The target was an OmpR/PhoB-type domain-containing protein from Micromonospora acroterricola, possibly just one domain of it. The site combined helical surface, neighbouring loops and a little strand. The binder was a nanobody, numbered here sequentially along its chain.

Target sequence: MREFELLHLLMLHARRVVTRHQINRLLWSGEGDASNSLNVHIRRLRRRLGDNLRKPSIIVSVRGMGYRLDPP

Starting nanobody: QVQLQESGGGLVQAGGSLRLSCAASGNVWHLFYMGWYRQAPGKEREFVAAINREFFTIYADSVKGRFTISRDNAKNTVYLQMNSLKPEDTAVYYCASVPIRYWGQGTQVTVSS

Co-folded model of the target and the binder:
Amino acid sequence: MREFELLHLLMLHARRVVTRHQINRLLWSGEGDASNSLNVHIRRLRRRLGDNLRKPSIIVSVRGMGYRLDPP
Amino acid sequence: QVQLQESGGGLVQAGGSLRLSCAASGNVWHLFYMGWYRQAPGKEREFVAAINREFFTIYADSVKGRFTISRDNAKNTVYLQMNSLKPEDTAVYYCASVPIRYWGQGTQVTVSS
């Protein structure tokens, strides 16, 4: 279920960066950076969407900030 | 509260087509996202397709090129056009909205070989 919540947040802000802080506030009530859990969910979403895990083009990592969903 | 009603499921032969509908009612002014999910017997519910209010769409890899999601905001309805159906598409299909506790009752899709 957290994976679906993450997908929904990224889709609400499609083509805009969603910061790790925003994600943590939604998914973990602002309890700090849960980067290991976030990385797992992002990898699962990329696999589900058929994204390239080495060179993602659908769920793009934005260095030092967070993630952006770029609809194909 | 929002209520979601799926329809359009049924029995179809492999290679066939179905169109699912998800009608939303209640306090619907804040429906920014509508999505389709499915659950086959003995499996976890999985993502199929979604559309946001700006009409951006995204699909699970397993349905790309075969399924098309669309929305009609005047009717508060989301559609899933399913073409080139395969037996592995057999499942109960659910629509959902944000927050993800608004689920429909599901509609059965059965694809026979």

All structures and binding effects came from building and scoring model interfaces, and none was measured. Each design was compared with the parent sequence, meaning the best one up to that point. Substitutions always refer to the nanobody.

The first design, Y33R/I100V, changed CDR1 Tyr33, which hydrogen-bonded to target His8 and lay against His8 and Met11, and CDR3 Ile100, which touched target Phe4, Glu5 and His8. Basically, the pair pushed predicted binding far downward. No reliable pose emerged, and neither substitution could be singled out.

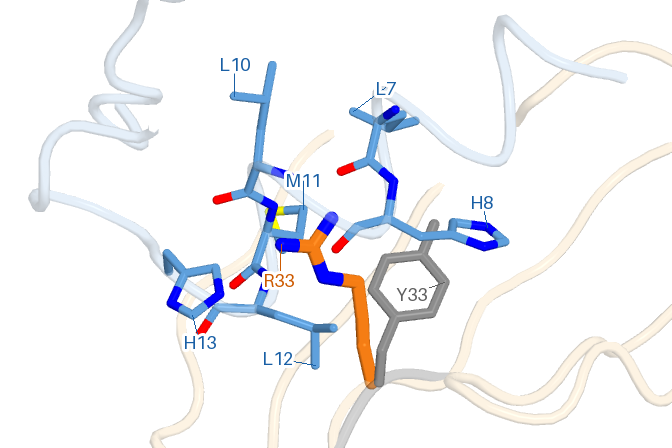
Y33R overlaid on the parent pose, with the old side chain gray, the new one orange and target residues including His8 and Met11 blue. Here and below, any dashes link polar atoms that lie close in one sampled model; the description keeps to bonds found in a majority of the models.

Y33I/F56S/T57A combined a change at Tyr33 with two in CDR2, where Phe56 rested on target Ala14, Arg15 and Pro71 and Thr57 grazed Pro71 and Pro72. The predicted call was reduced binding. Ile33 touched target His8, Met11 and Leu12 without the hydrogen bond, Ser56 hydrogen-bonded to Arg15 and kept Pro71, and Ala57 stayed peripheral. Framework packing on target Arg48 and Phe4 also thinned, so the cost may have been spread widely.

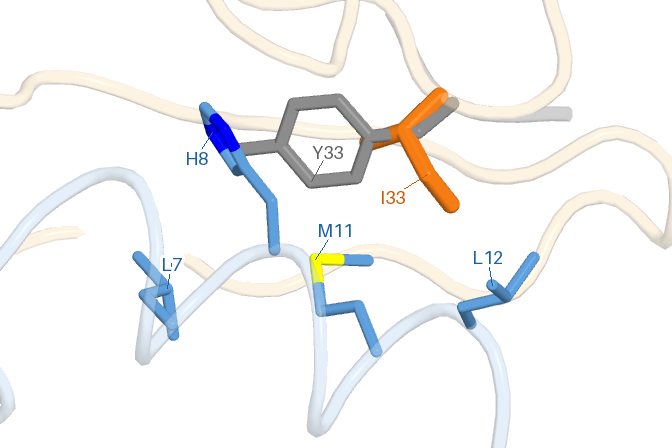
Y33I beside target Leu7, His8, Met11 and Leu12.

F32K/A50V/F56Y altered CDR1 Phe32, which lay on target Leu12, CDR2 Ala50, which brushed target Met11, and Phe56 again. Carrying these, the binder was predicted to be severely impaired relative to the parent sequence. The model could not place it confidently, leaving the cause open.

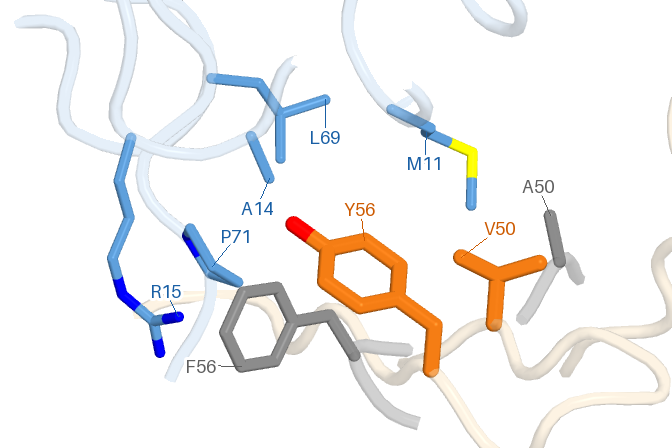
F56Y and A50V near target Met11, Arg15 and Pro71.

Y33R/I51V/F56I replaced the aromatic rings over target His8 and Arg15 and shortened CDR2 Ile51, at the fringe of target Met11. This binder was predicted to underperform the parent sequence badly, with no dependable pose. It shared Arg33 with the first design, which made that residue a suspect without isolating it.

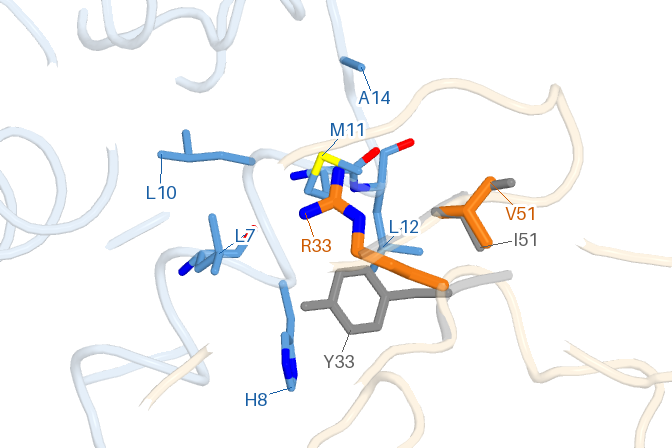
Y33R and I51V overlaid on the parent pose near target His8, Met11 and Leu12.

F32K alone exchanged the ring on target Leu12 for a flexible, charged chain. Placed in the parent sequence, it left predicted binding about where it was. Lys32 still packed on Leu12 and hydrogen-bonded to its backbone. The binder's Val98 gained target Met11 and Leu12, while its Tyr33 let go of His8 and its Phe47 of Arg48. Gains and losses perhaps cancelled, and the parent was retained.

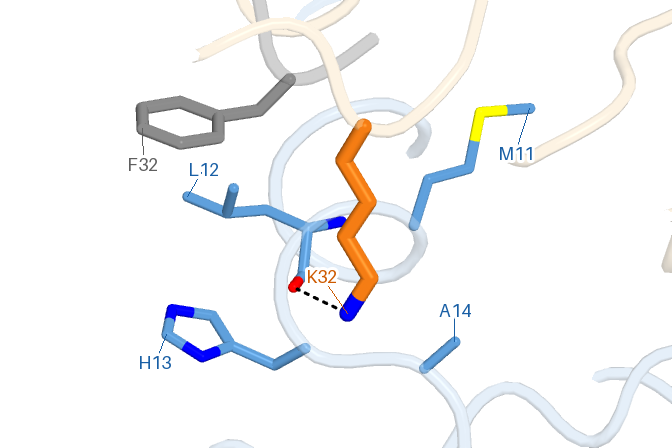
F32K beside target Met11, Leu12 and His13.

F56R put a positive charge in place of the ring on target Ala14, Arg15 and Pro71. It drove predicted binding steeply downward, and no trustworthy pose remained. Repulsion from Arg15 and the loss of a nonpolar partner for Pro71 were plausible reasons.

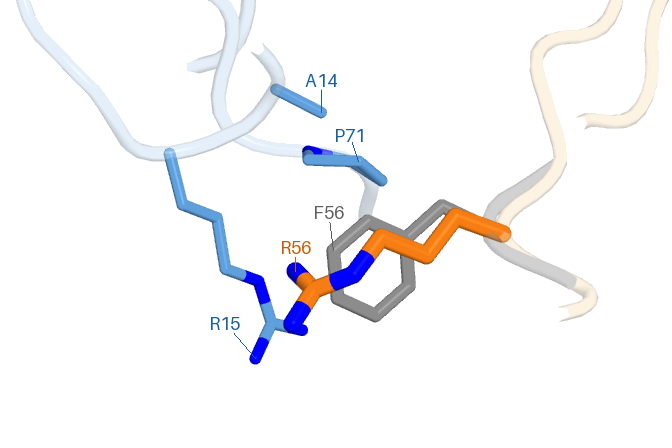
F56R overlaid on the parent pose near target Ala14, Arg15 and Pro71.

Y33K removed only the tyrosine over target His8 and Met11. The predicted call was greatly reduced binding, without a settled pose. Together with the Arg33 designs, this suggested that a positive charge was poorly accommodated against that largely nonpolar patch.

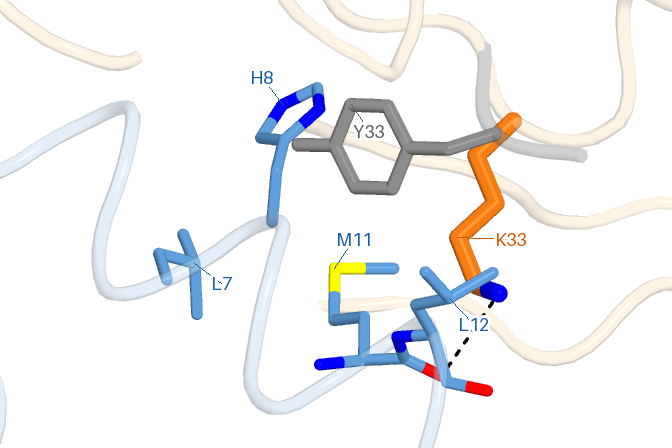
Y33K near target Leu7, His8, Met11 and Leu12.

F32G/F56L/I58L changed the rings on target Leu12 and Arg15, along with CDR2 Ile58, which packed on target Met11 and Leu49. Carrying all three, the binder improved in predicted binding and became the parent sequence. Gly32 scarcely reached Leu12, Leu56 kept Arg15 and Pro71, and Leu58 added target Leu69 to its contacts. The binder's Val98 also gained Leu12, and its Glu46 packed on target Arg48. Leucine may have fitted the hydrophobic pocket at position 58 better, though no substitution could take sole credit.

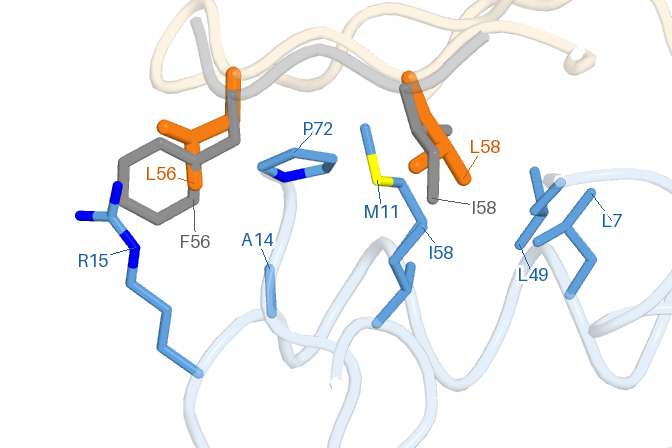
I58L and F56L near target Met11, Arg15 and Leu49.

L56D/L58Y/I100L changed both new leucines and Ile100, which still touched target Phe4, Glu5 and His8. The binder was predicted to fall far short of the parent sequence and had no convincing pose. Charge at 56 or bulk at 58 could have been responsible.

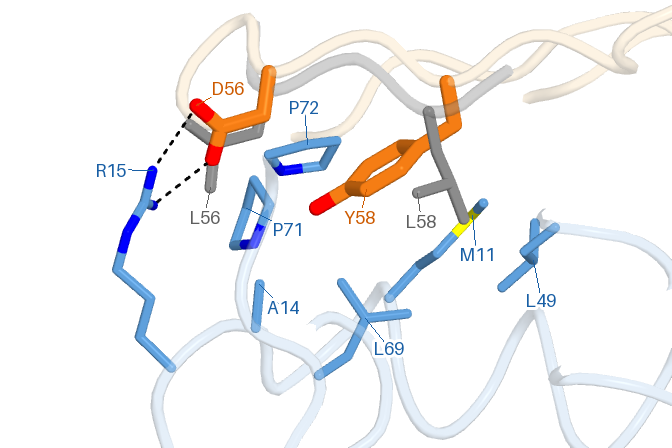
L58Y and L56D near target Met11, Arg15, Leu49 and Pro71.

L58S put a small polar residue where leucine met target Met11, Leu49 and Leu69. It shifted predicted binding very unfavorably, and the binder's placement became uncertain. Serine probably left the hydrophobic pocket unfilled.

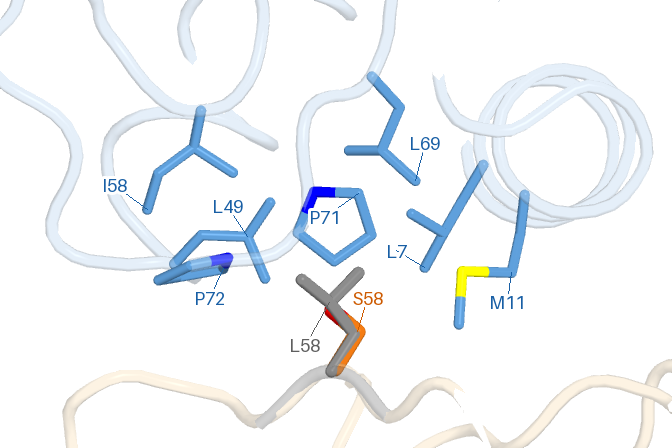
L58S overlaid on the parent pose near target Met11, Leu49 and Leu69.

A50G removed a methyl group that only skimmed target Met11. Basically, it pushed predicted binding upward, and it was carried forward. Gly50 remained marginal, while the binder's Tyr33 lost its hydrogen bond to target His8 and its Ile100 lost Glu5. These contacts did not explain the gain, though extra room near Met11 might have helped.

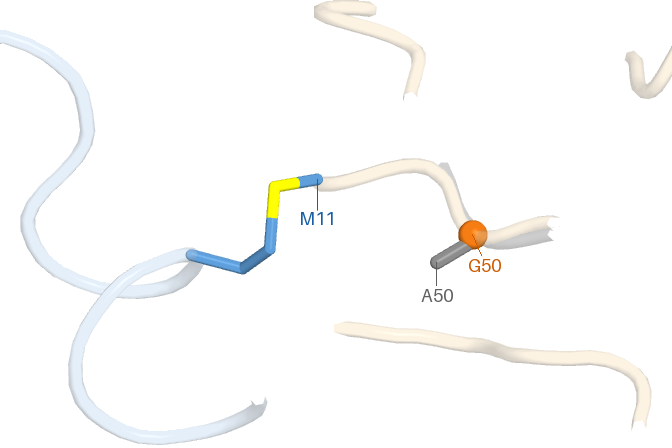
A50G beside target Met11.

G50F/T57L enlarged two residues that hardly reached target Met11 and Pro71, respectively. The prediction was a large drop in binding. Phe50 packed on target Leu7, His8 and Met11, while Leu57 stayed peripheral. The binder's Tyr33 left His8 and hydrogen-bonded to the Met11 backbone, its Asn52 lost that same bond, and its Glu46 lost packing on target Arg48. The new ring may have crowded its neighbours, so added contact need not mean better fit.

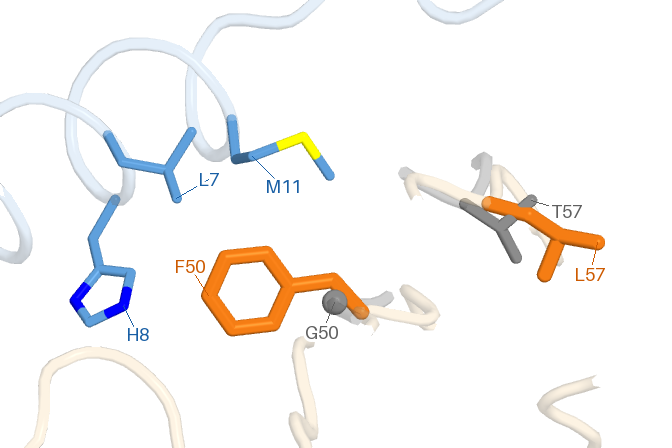
G50F and T57L, with target Leu7, His8 and Met11.

N52K/L58Q replaced CDR2 Asn52, which hydrogen-bonded to the backbone of target Met11, and the pocket-filling Leu58. So altered, the binder was heavily impaired in predicted binding and could not be positioned reliably. Either losing that bond or making the pocket residue polar might have sufficed.

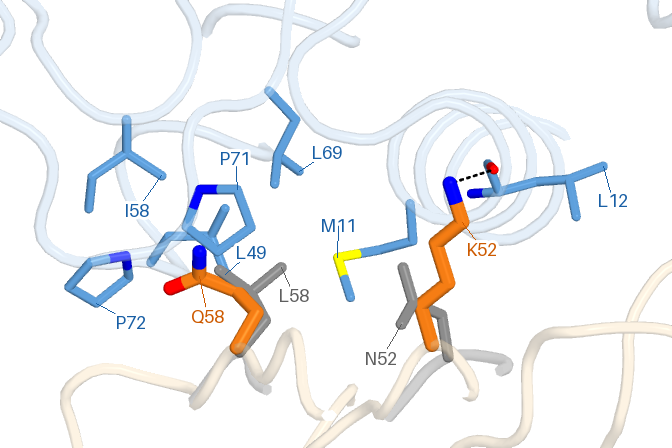
L58Q and N52K near target Met11, Leu49 and Leu69.

Y33P/L58D/V98A changed Tyr33, now on target His8, Met11 and Leu12, the pocket's Leu58, and CDR3 Val98, on target His8 and Leu12. The binder was predicted to trail the parent sequence by a wide margin, with no credible pose. Burying aspartate would be costly, but so might stripping cover from the helix.

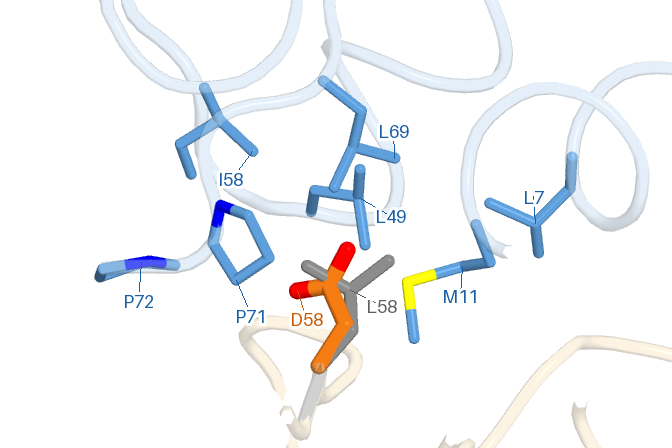
L58D overlaid on the parent pose near target Met11, Leu49 and Leu69.

Y33W enlarged the ring lying across target His8, Met11 and Leu12. It shifted predicted binding unfavorably. Trp33 packed only on Met11 and hydrogen-bonded to its backbone, while the binder's Asn52 lost its bond there. Aromatic character was apparently not enough, and size seemed to matter too.

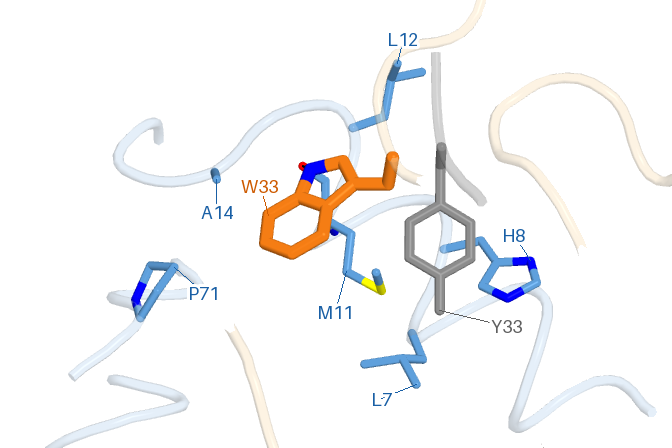
Y33W near target His8, Met11 and Leu12.

Y33L/L56A shrank both that tyrosine and the leucine on target Arg15 and Pro71. Together they sent predicted binding sharply downward. Leu33 kept target His8 and Met11, but Ala56 reached only Pro71. The binder's Ile100 regained target Glu5, while its Val98 lost Leu12 and its Trp103 lost Met1. Thinner nonpolar coverage was a likely cause.

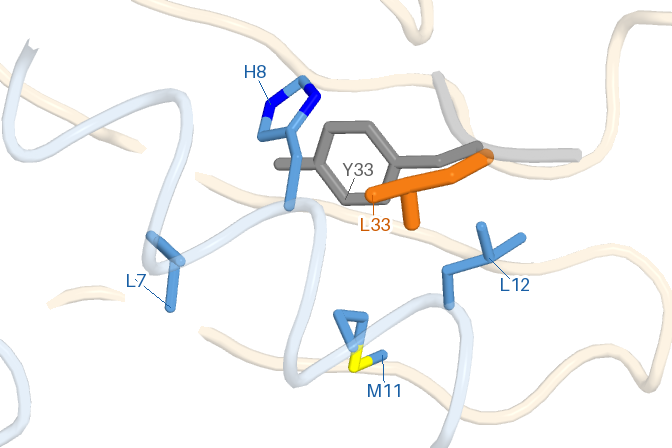
Y33L beside target Leu7, His8, Met11 and Leu12.

L58F offered a larger hydrophobic residue to target Met11, Leu49 and Leu69. The predicted call was much weaker binding. Phe58 kept Met11 and Leu49 but traded Leu69 for the target's Ile58, Pro71 and Pro72. Target Arg48 lost the binder's Glu46 and Ala60, pairing instead with its Glu44 and the backbone of its Arg45. The ring seemed too large for the pocket and may have displaced the framework.

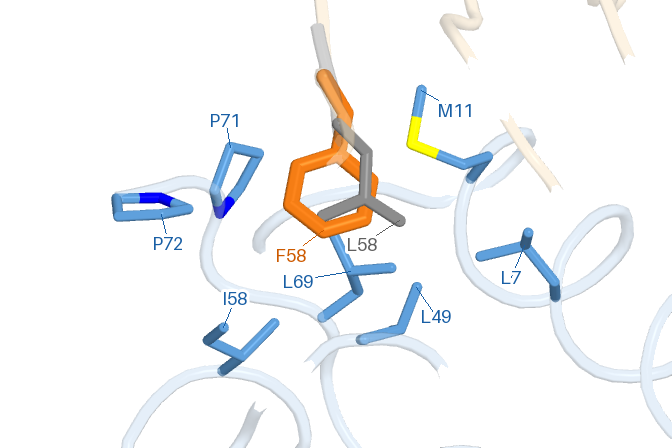
L58F among target Met11, Leu49, Ile58, Leu69 and Pro71.

I100P/R101T changed CDR3 Ile100, by then touching only target His8, and Arg101, which had no lasting target contact. Carrying both, the binder improved in predicted binding, and they were kept. Pro100 made no persistent contact and the binder's Trp103 lost target Met1, but Thr101 hydrogen-bonded to target Glu5 and His8. Proline may have shaped the loop to present that threonine, although neither was tested alone.

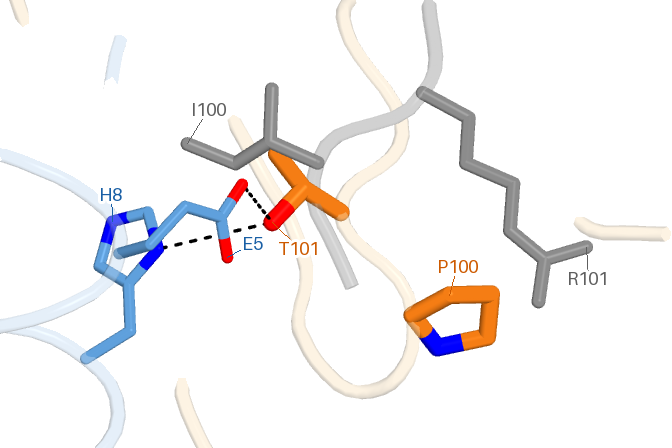
I100P and R101T beside target Glu5 and His8, with the old binder overlaid on the new pose.

That design, F32G/A50G/F56L/I58L/I100P/R101T relative to the start, was the best overall, with a confidently modelled interface and far better predicted binding than the original.

Final nanobody: QVQLQESGGGLVQAGGSLRLSCAASGNVWHLGYMGWYRQAPGKEREFVAGINREFLTLYADSVKGRFTISRDNAKNTVYLQMNSLKPEDTAVYYCASVPPTYWGQGTQVTVSS

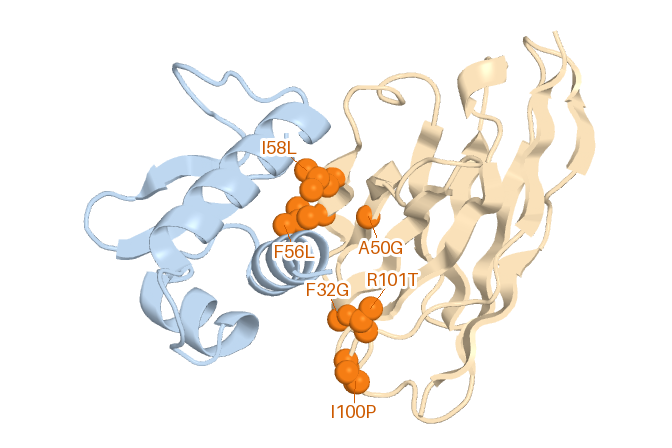
The final complex, with the target pale blue, the binder pale orange and side chains that differ from the start as orange spheres.

For this target, the predictions favored a medium-sized aliphatic residue at binder position 58, against target Met11, Leu49 and Leu69, and tyrosine at 33, over target His8 and Met11. They also favored a nonpolar residue such as leucine at 56, against target Arg15 and Pro71, and glycine at 50. The best design used Asn52 to bond to the target's Met11 backbone and Thr101 to reach its Glu5 and His8, with Val98 packed on that histidine. Position 32 appeared tolerant.

The framework, never substituted, carried much of the remaining interface. Its Tyr37, Arg45 and Trp103 covered target Phe4, Tyr37 also hydrogen-bonded to target His8, Phe47 lay on target Leu7 and Leu49, and Glu46 formed a salt bridge with target Arg48. The binder's Asp61 and Lys64 bonded to the backbone of target Arg48 and Leu49, respectively. The predictions argued against positive charge at 33 or 56, tryptophan at 33, polar or aromatic residues at 58 and, less directly, bulk at 50.